Client: The target is a YraN family protein from Gulosibacter, possibly a single domain of it: MNQRIALGRRGEDLALAYLEDANYEILDRNWRCRAGEIDIIARDARYLICVEVRTRSGIGFGDPLESLTTEKLARMRDLALAWRGEHPEFSGLLRLDAIGVLLTRGGEPQLRHIVGIGARN

The starting nanobody, numbered sequentially along its chain, is: QVKLQESGGGLVQPGESLTLSCAVSVRISDMVQVGWYRQAPGKQREMVASIFSGGLILYLDSVKGRFTVSRDNTKNTVKLQMNSLKPEDTAIYYCNAAEWDEYSDYQYWGQGTQVTVSS

Here is the predicted structure of the unmutated complex.
């Protein structure tokens, strides 16, 4: 198995477990359309949440979330709108989140959850 | 407030074509998504075609190759060209648009226009 594919799937599995433990409902995983893929769709009482998962491993890694650009955020927005268009049974406000996962060989994984990408500082 | 008004529905025979038009009361270039949904009796509303501000265009699988969605930012209109119509295309068709603020979206809906394809 390609180690990068296995790494990404493990990071996504950890992100799913984190979200479930934080009482989010998981609605979809690895949803694809012609324009791209959404890693996780979840919801809480108010939001339908499109979650981008970024995973890194090993010694000396930087922040998994450092490469989220304005262009990637606009693409995530369009994909979230597309997902809701294909799932009319769900209602709610859309929100974009990111989860960075740092995997370490001998330690516990480190997760950072950014709620509402593009929120004001 | 934003208003969407559909036109162009009607009764047609299988294999015929219709063009739906939607007049939008504000600049559609300010919308992150515009498009068309439909709802047949006893069924859930479904997305038929959408244009996203990033350039993505999506179609319901059953209408791909038969329907074409377009927008005209100058005239503030969204159109749905429906070719090779089938009885299963019978539904109320709704124009739809979405705005995005910094944190979330807001949707607008037209009142709908009936399309009936006789068997």
């Amino acid at each position: 198995m390609n180690q990068r594919i296995a790494l990404g799937r493990r990071g996504e599995d950890l992100a799913l477990a984190y979200l479930e433990d934080a009482n989010y409902e998981i609605l979809d995983r690895n949803w694809r359309c012609r324009a791209g893929e959404i890693d996780i769709i979840a919801r809480d009482a108010r939001y339908l949440i499109c979650v981008e998962v970024r995973t890194r491993s090993g010694i000396g890694f930087g922040d998994p979330l450092e490469s989220l650009t304005t262009e990637k955020l606009a693409r995530m927005r369009d994909l979230a709108l597309a997902w809701r268009g294909e799932h009319p049974e769900f209602s709610g406000l859309l929100r974009l989140d990111a989860i960075g996962v740092l995997l370490t060989r001998g330690g516990e994984p480190q997760l950072r959850h950014i709620v509402g990408i593009g929120a004001r500082n | 407030q934003v208003k969407l008004q559909e036109s162009g529905g009607g009764l047609v025979q299988p294999g015929e074509s219709l063009t739906l038009s939607c007049a939008v009361s504000v600049r559609i270039s300010d919308m992150v998504q515009v498009g068309w949904y439909r709802q047949a009796p006893g069924k859930q509303r479904e997305m038929v075609a959408s244009i996203f501000s990033g350039g993505l265009i999506l179609y319901l699988d059953s209408v791909k190759g038969r329907f074409t969605v377009s927008r005209d930012n100058t005239k503030n209109t969204v159109k749905l060209q429906m070719n090779s119509l089938k009885p299963e295309d019978t539904a109320i068709y709704y124009c739809n648009a979405a705005e995005w603020d910094e944190y979330s979206d807001y949707q607008y809906w037209g009142q709908g226009t009936q399309v009936t394809v006789s068997s």

Consultant: All structures and binding effects here are computed rather than measured, so they may be mistaken.

Client: What does E102L+S104E+D105E do in the nanobody's CDR3?

Consultant: Predicted affinity decreases sharply, and no reliable pose emerges. In the starting design, E102 forms a salt bridge with target R120 and D105 with target R84, while S104 and D105 hydrogen-bond to the backbone of target L94. Leucine cannot keep a salt bridge, and longer glutamates may not fit that backbone, but the effects cannot be separated. The starting design remains our template, the best so far.

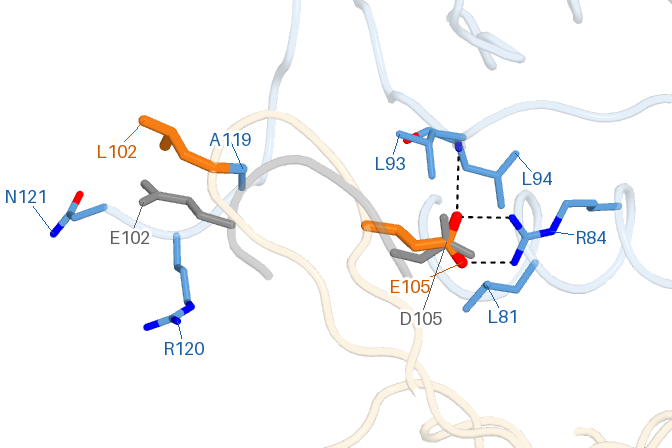
D105E and E102L near target R84, L94 and R120, with old side chains gray, new ones orange and target residues blue. Dashes in these pictures mark polar contacts in a single prediction; a bond that most other predictions lack is treated as absent in the text.

Client: What about W100T+S104E?

Consultant: This candidate is predicted to weaken binding greatly, and its placement is uncertain. The template's W100 lies against target R77, L81, L94 and L96. Threonine offers much less nonpolar surface, and S104 loses its hydroxyl at the same time, which may leave this loop too little to hold on with.

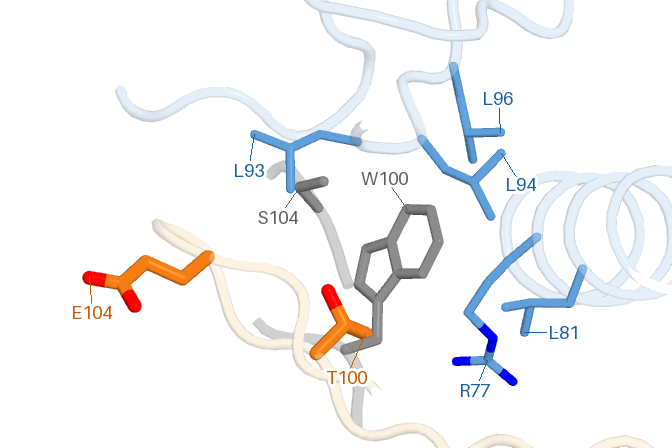
W100T and S104E laid onto the template's pose, near target R77, L81 and L94.

Client: And W100V+E102L?

Consultant: The modelled interface deteriorates badly, with no dependable pose. Valine preserves the hydrophobic character of W100 but little of its reach, while leucine removes the charge that pairs with target R120. Giving up both contacts together is plausibly too much for this template, which we keep.

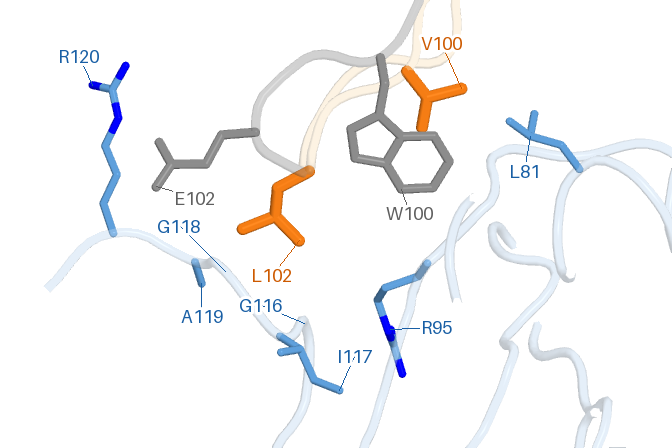
E102L and W100V laid onto the template's pose, near target L81, R95 and R120.

Client: How does A98L+D101S+E102L fare?

Consultant: Predicted affinity increases, and the pose shifts. Binder L98 rests on target L81, which alanine only grazed, and S101 brushes target L94, where aspartate had no stable contact. L102 trades the salt bridge to target R120 for a backbone hydrogen bond to target Y47 and packing against target R95, G116 and A119. Leucine plausibly suits that surface because even arginine has a nonpolar stem.

In CDR2, binder G55 and L56 gain backbone hydrogen bonds to target D78, although binder M47, F52 and W100 lose contact with target G85, A82 and L81, respectively. The three mutations share the credit and enter the template.

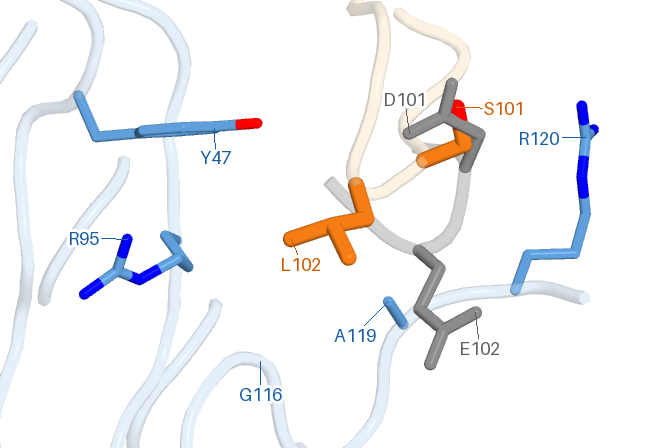
E102L and D101S near target Y47, R95 and A119, with the old binder laid onto the new pose.

Client: What happens with S101Y+Y103G?

Consultant: The modelled interaction gets much weaker, and no pose is convincing. Binder S101 and Y103 only skim target L94 and L93, so lost contacts explain little. A bulky ring on one side of L102 and a flexible glycine on the other might disturb the loop's shape.

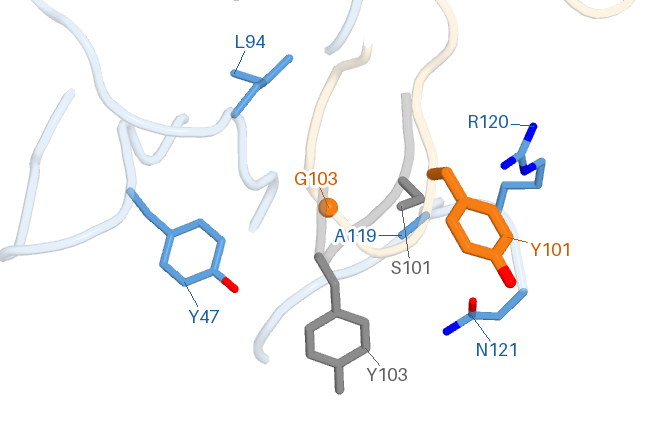
Y103G and S101Y laid onto the template's pose, near target Y47, L94 and A119.

Client: What about F52V+G54N in CDR2?

Consultant: Predicted affinity falls steeply, without a trustworthy pose. Binder F52 lies on the target helix at D78 and L81, and the backbone of binder G54 hydrogen-bonds to that D78. Valine would cover less of the helix, while asparagine adds a side chain where the approach may be tight.

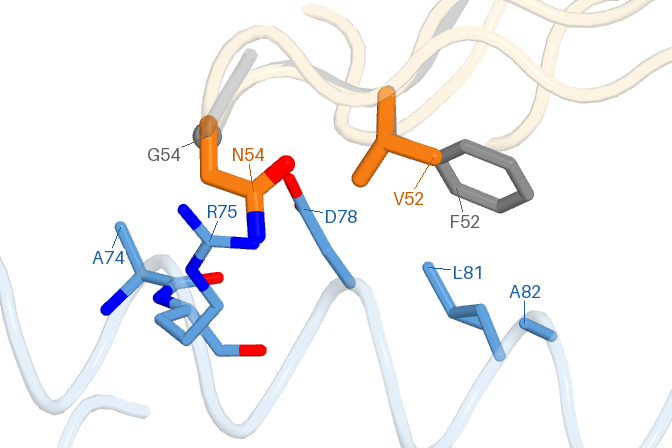
G54N and F52V laid onto the template's pose, near target D78, L81 and A82.

Client: How does W100M+S104Y compare?

Consultant: The modelled interface is about as good as before. Methionine retains tryptophan's packing on target R77 and L94, but loses target L96, G118 and A119 and the hydrogen bond to the L94 backbone. Tyrosine, like serine, only grazes target L93, and binder L98 eases off target L81. The indole ring therefore seems dispensable in this pose. The template stays.

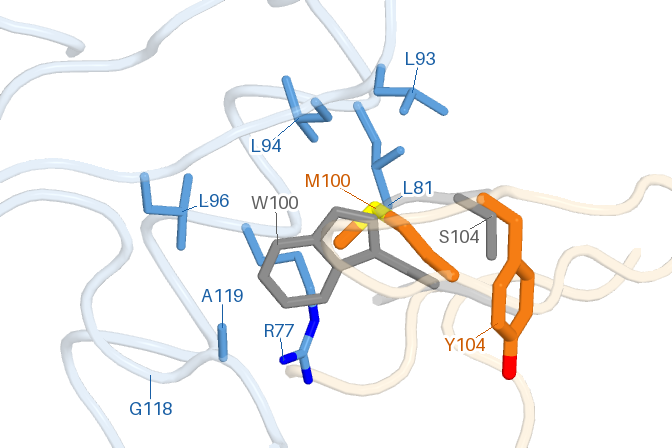
W100M and S104Y near target R77, L93 and L94.

Client: And F52V+G54D?

Consultant: These mutations are predicted to weaken binding severely, leaving the pose unresolved. Binder F52 again loses its ring, and the glycine that bonds to target D78 becomes an acid, which could repel it. Neutral asparagine fared poorly alongside the same valine, however, so charge need not be the cause.

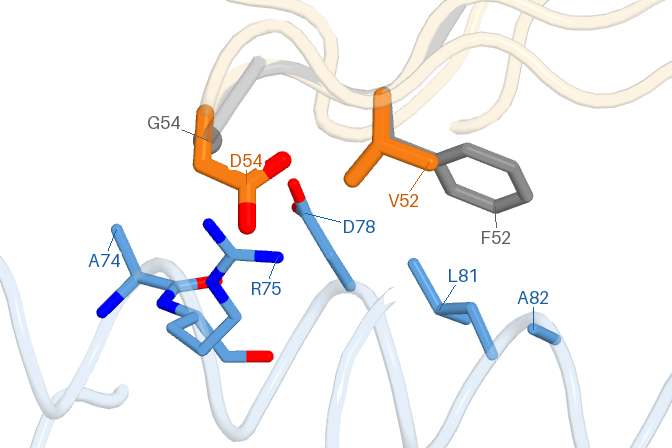
G54D and F52V laid onto the template's pose, near target A74, D78 and L81.

Client: What comes of W100T+Y103E?

Consultant: The modelled interface improves. Threonine gives up tryptophan's broad packing and its hydrogen bond, merely brushing target R120. E103 skims target L93, as tyrosine did, and also target R46, whose positive charge may suit it. Binder L98 loosens on target L81, but binder L102 now packs on target Y47 and binder D105 on target L93.

The gain may thus come from the loop settling against the target's strands. W100T fared differently with S104E in the starting design, so its surroundings appear to matter. Both mutations join the template.

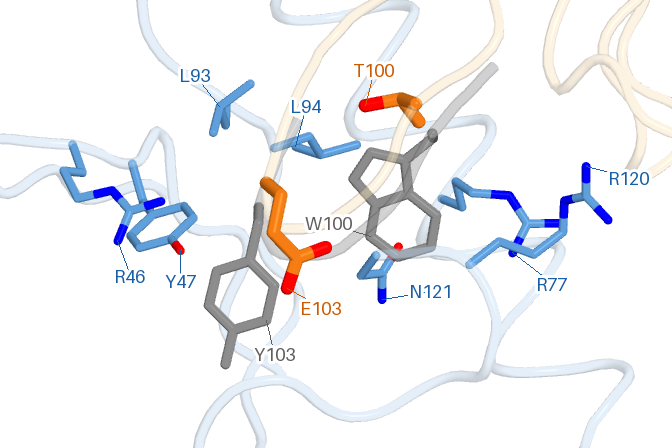
W100T and Y103E near target R46, L93 and R120.

Client: What does G54D+G55A do?

Consultant: Predicted affinity drops a long way, and the binder has no clear placement. Both glycines hydrogen-bond to target D78 through their backbones. Glycine permits turns that other residues find strained, so adding side chains could bend this loop away, even with F52 intact.

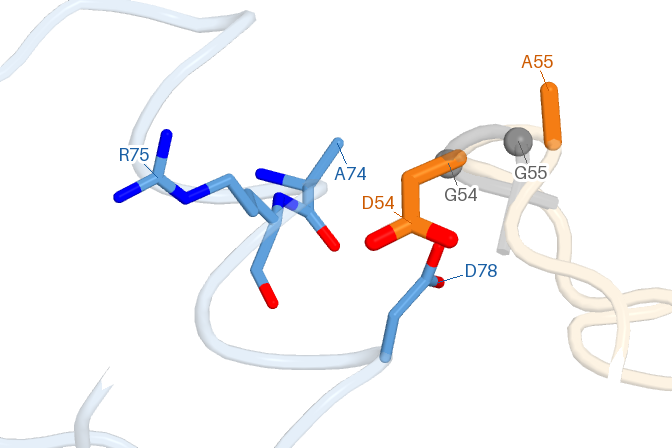
G54D and G55A laid onto the template's pose, near target A74, R75 and D78.

Client: And D30T+S53N+E103I?

Consultant: The modelled interaction becomes far weaker, with the pose in doubt. In the template, binder D30 in CDR1 makes a backbone hydrogen bond with target R120, S53 hydrogen-bonds to target R77, and E103 sits lightly against target R46 and L93. Removing acids near arginines could hurt, as could changing the reach of S53, but no single cause stands out.

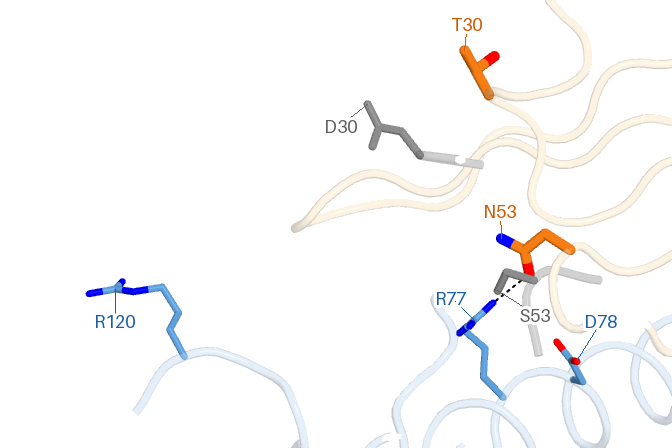
S53N and D30T near target R77, D78 and R120.

Client: How about L98I+D105L?

Consultant: The modelled interface deteriorates markedly. Isoleucine packs on target L81, which leucine now only grazes. However, L105 cannot replace aspartate's salt bridge to target R84, and it only brushes target L93. Binder L102 also loses its hydrogen bond to target Y47 and its packing on target Y47 and R95. I infer that the acid at 105 helps hold the whole loop in place.

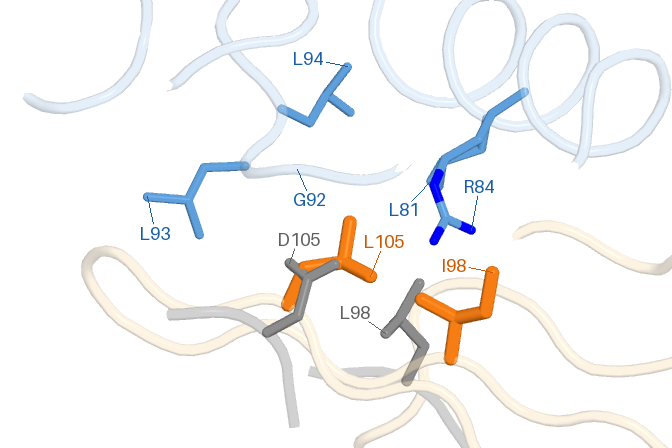
D105L and L98I near target L81, R84 and L93.

Client: What is the outcome of F52H+S104Y?

Consultant: It is predicted to weaken binding substantially, and no reliable pose appears. Binder S104 has little contact beyond a touch on target L93, and tyrosine was tolerated there in an earlier candidate. Suspicion therefore falls on histidine, which is smaller and more polar than F52 and probably a poorer cover for target L81.

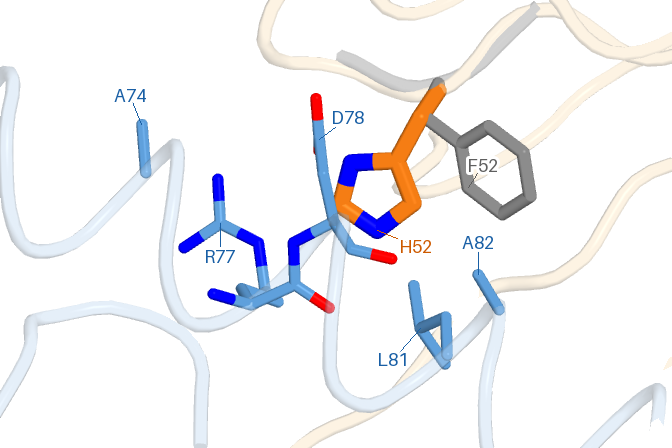
F52H laid onto the template's pose, near target D78, L81 and A82.

Client: And G54Y+L56F+D105N?

Consultant: Predicted affinity decreases greatly, with no settled pose. Binder G54 and L56 both bond to target D78 through their backbones, and L56 also packs on target A35 and D78. Aromatic rings may crowd that turn. Meanwhile, asparagine keeps the shape of D105 but lacks the charge that pairs with target R84.

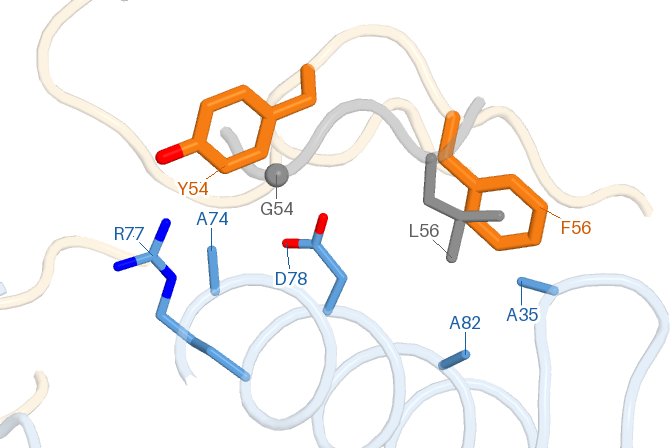
L56F and G54Y near target A35, A74 and D78.

Client: What about F52L+L102E?

Consultant: The modelled interaction gets much weaker, and its geometry is uncertain. Leucine lacks the flat face that F52 presents to target D78 and L81. Binder L102 packs on target Y47 and R95, with backbone hydrogen bonds to target R46 and Y47, and restoring glutamate could be costly if its charge becomes buried there.

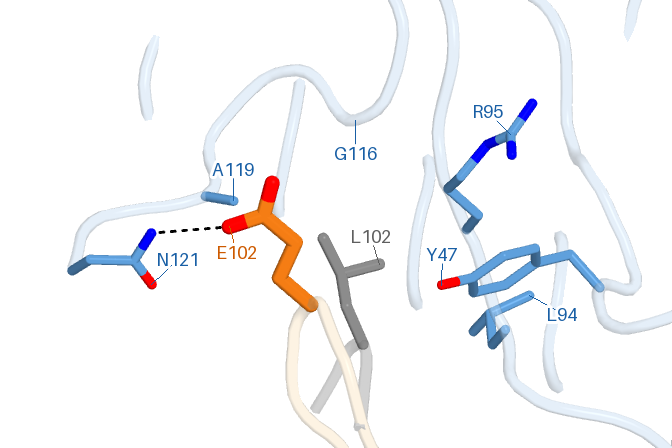
L102E near target Y47, R95 and A119.

Client: How does S53A+G54S+D105S do?

Consultant: The modelled interface worsens considerably, and no pose can be trusted. Alanine removes the hydroxyl available to bond with target R77, serine at 54 may strain the turn at target D78, and serine at 105 cannot form a salt bridge with target R84. Small as these residues are, each puts a polar contact at risk.

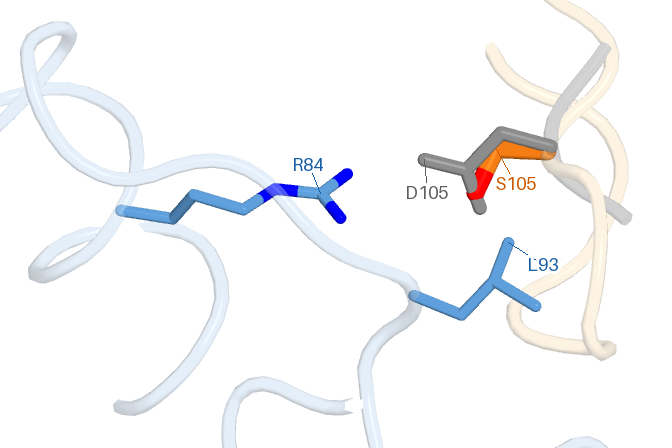
D105S laid onto the template's pose, near target R84 and L93.

Client: And V32D+T100W+L102D?

Consultant: Predicted affinity declines heavily. In CDR1, D32 exchanges valine's packing on target R77 and L81 for salt bridges with target R77 and R120. W100 regains its broad packing and its hydrogen bond to target L94, and binder L98 settles on target L81. But D102 packs only on target A119, losing leucine's hold on target R46, Y47 and R95. Binder S53 also releases target R77, and binder D105 leaves target L93. The new contacts apparently cannot make up for those losses.

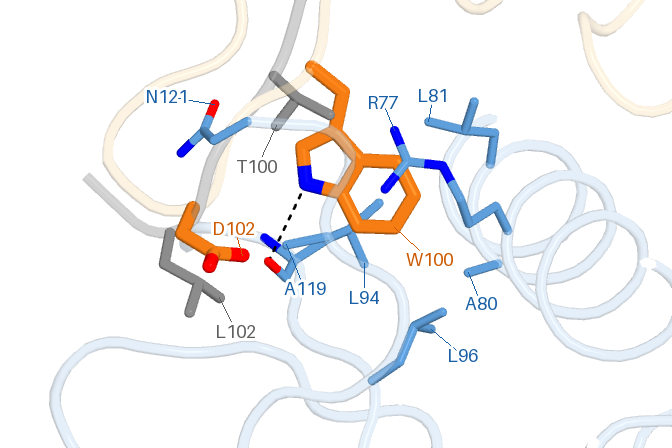
L102D and T100W near target R77, L81, L94 and A119.

Client: What does Q33I+D105E bring?

Consultant: This candidate is predicted to strengthen binding. Binder Q33 in CDR1 only grazed target L81, whereas isoleucine packs against it, a natural nonpolar pairing. E105 keeps the salt bridge to target R84, though it gives up aspartate's packing on target L93. Better coverage of that L81 is a plausible source of the gain, but neither mutation is tested alone. Both go into the template.

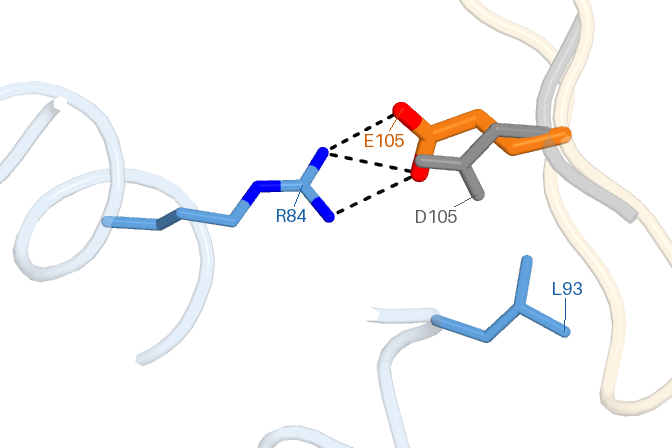
D105E near target R84 and L93.

Client: And L102I+E105G?

Consultant: The modelled interaction weakens drastically, without a credible pose. Glycine removes the salt bridge to target R84 and makes the loop more flexible. Isoleucine branches closer to the backbone than leucine, which might disturb the bonds to target R46 and Y47 or the packing on target Y47, R95 and A119. The template is unchanged.

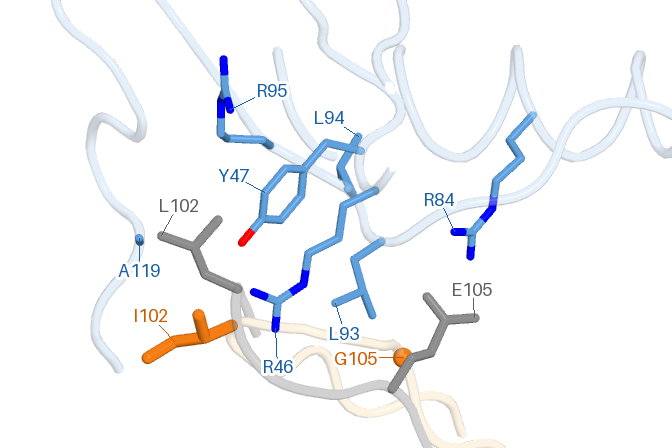
L102I and E105G laid onto the template's pose, near target Y47, R84 and R95.

Client: Which design comes out best overall?

Consultant: The template carrying Q33I+A98L+W100T+D101S+E102L+Y103E+D105E. Its predicted affinity is far above that of the starting design, and its interface is modelled with confidence: QVKLQESGGGLVQPGESLTLSCAVSVRISDMVIVGWYRQAPGKQREMVASIFSGGLILYLDSVKGRFTVSRDNTKNTVKLQMNSLKPEDTAIYYCNALETSLESEYQYWGQGTQVTVSS

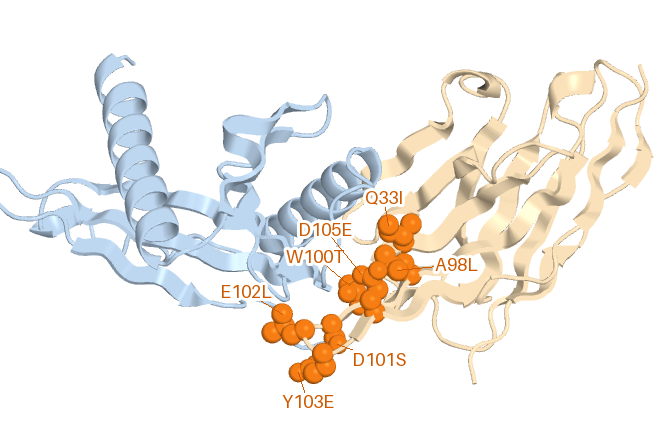
The final complex, with the target pale blue, the binder pale orange and side chains that differ from the start as orange spheres.

Client: What does this target want from a binder?

Consultant: On the target's helix, the predictions favor nonpolar cover for L81, supplied by binder V32, I33 and F52, with the phenylalanine also reaching target D78 and A82. They favor a compact turn at binder G54, G55 and L56, whose backbone hydrogen-bonds to target D78. In CDR3, they favor leucine at 102, packing on target Y47, R95 and A119 with its backbone bonded to target R46 and Y47, and an acid at 105 to pair with target R84. Binder position 100 can be small once this pose is established.

The predictions argue against replacing F52, adding a side chain at 54, putting an acid at 102 in this pose, or removing the charge at 105. Since the mutations always come in groups, these are patterns across candidates, and each residue's own contribution remains an inference.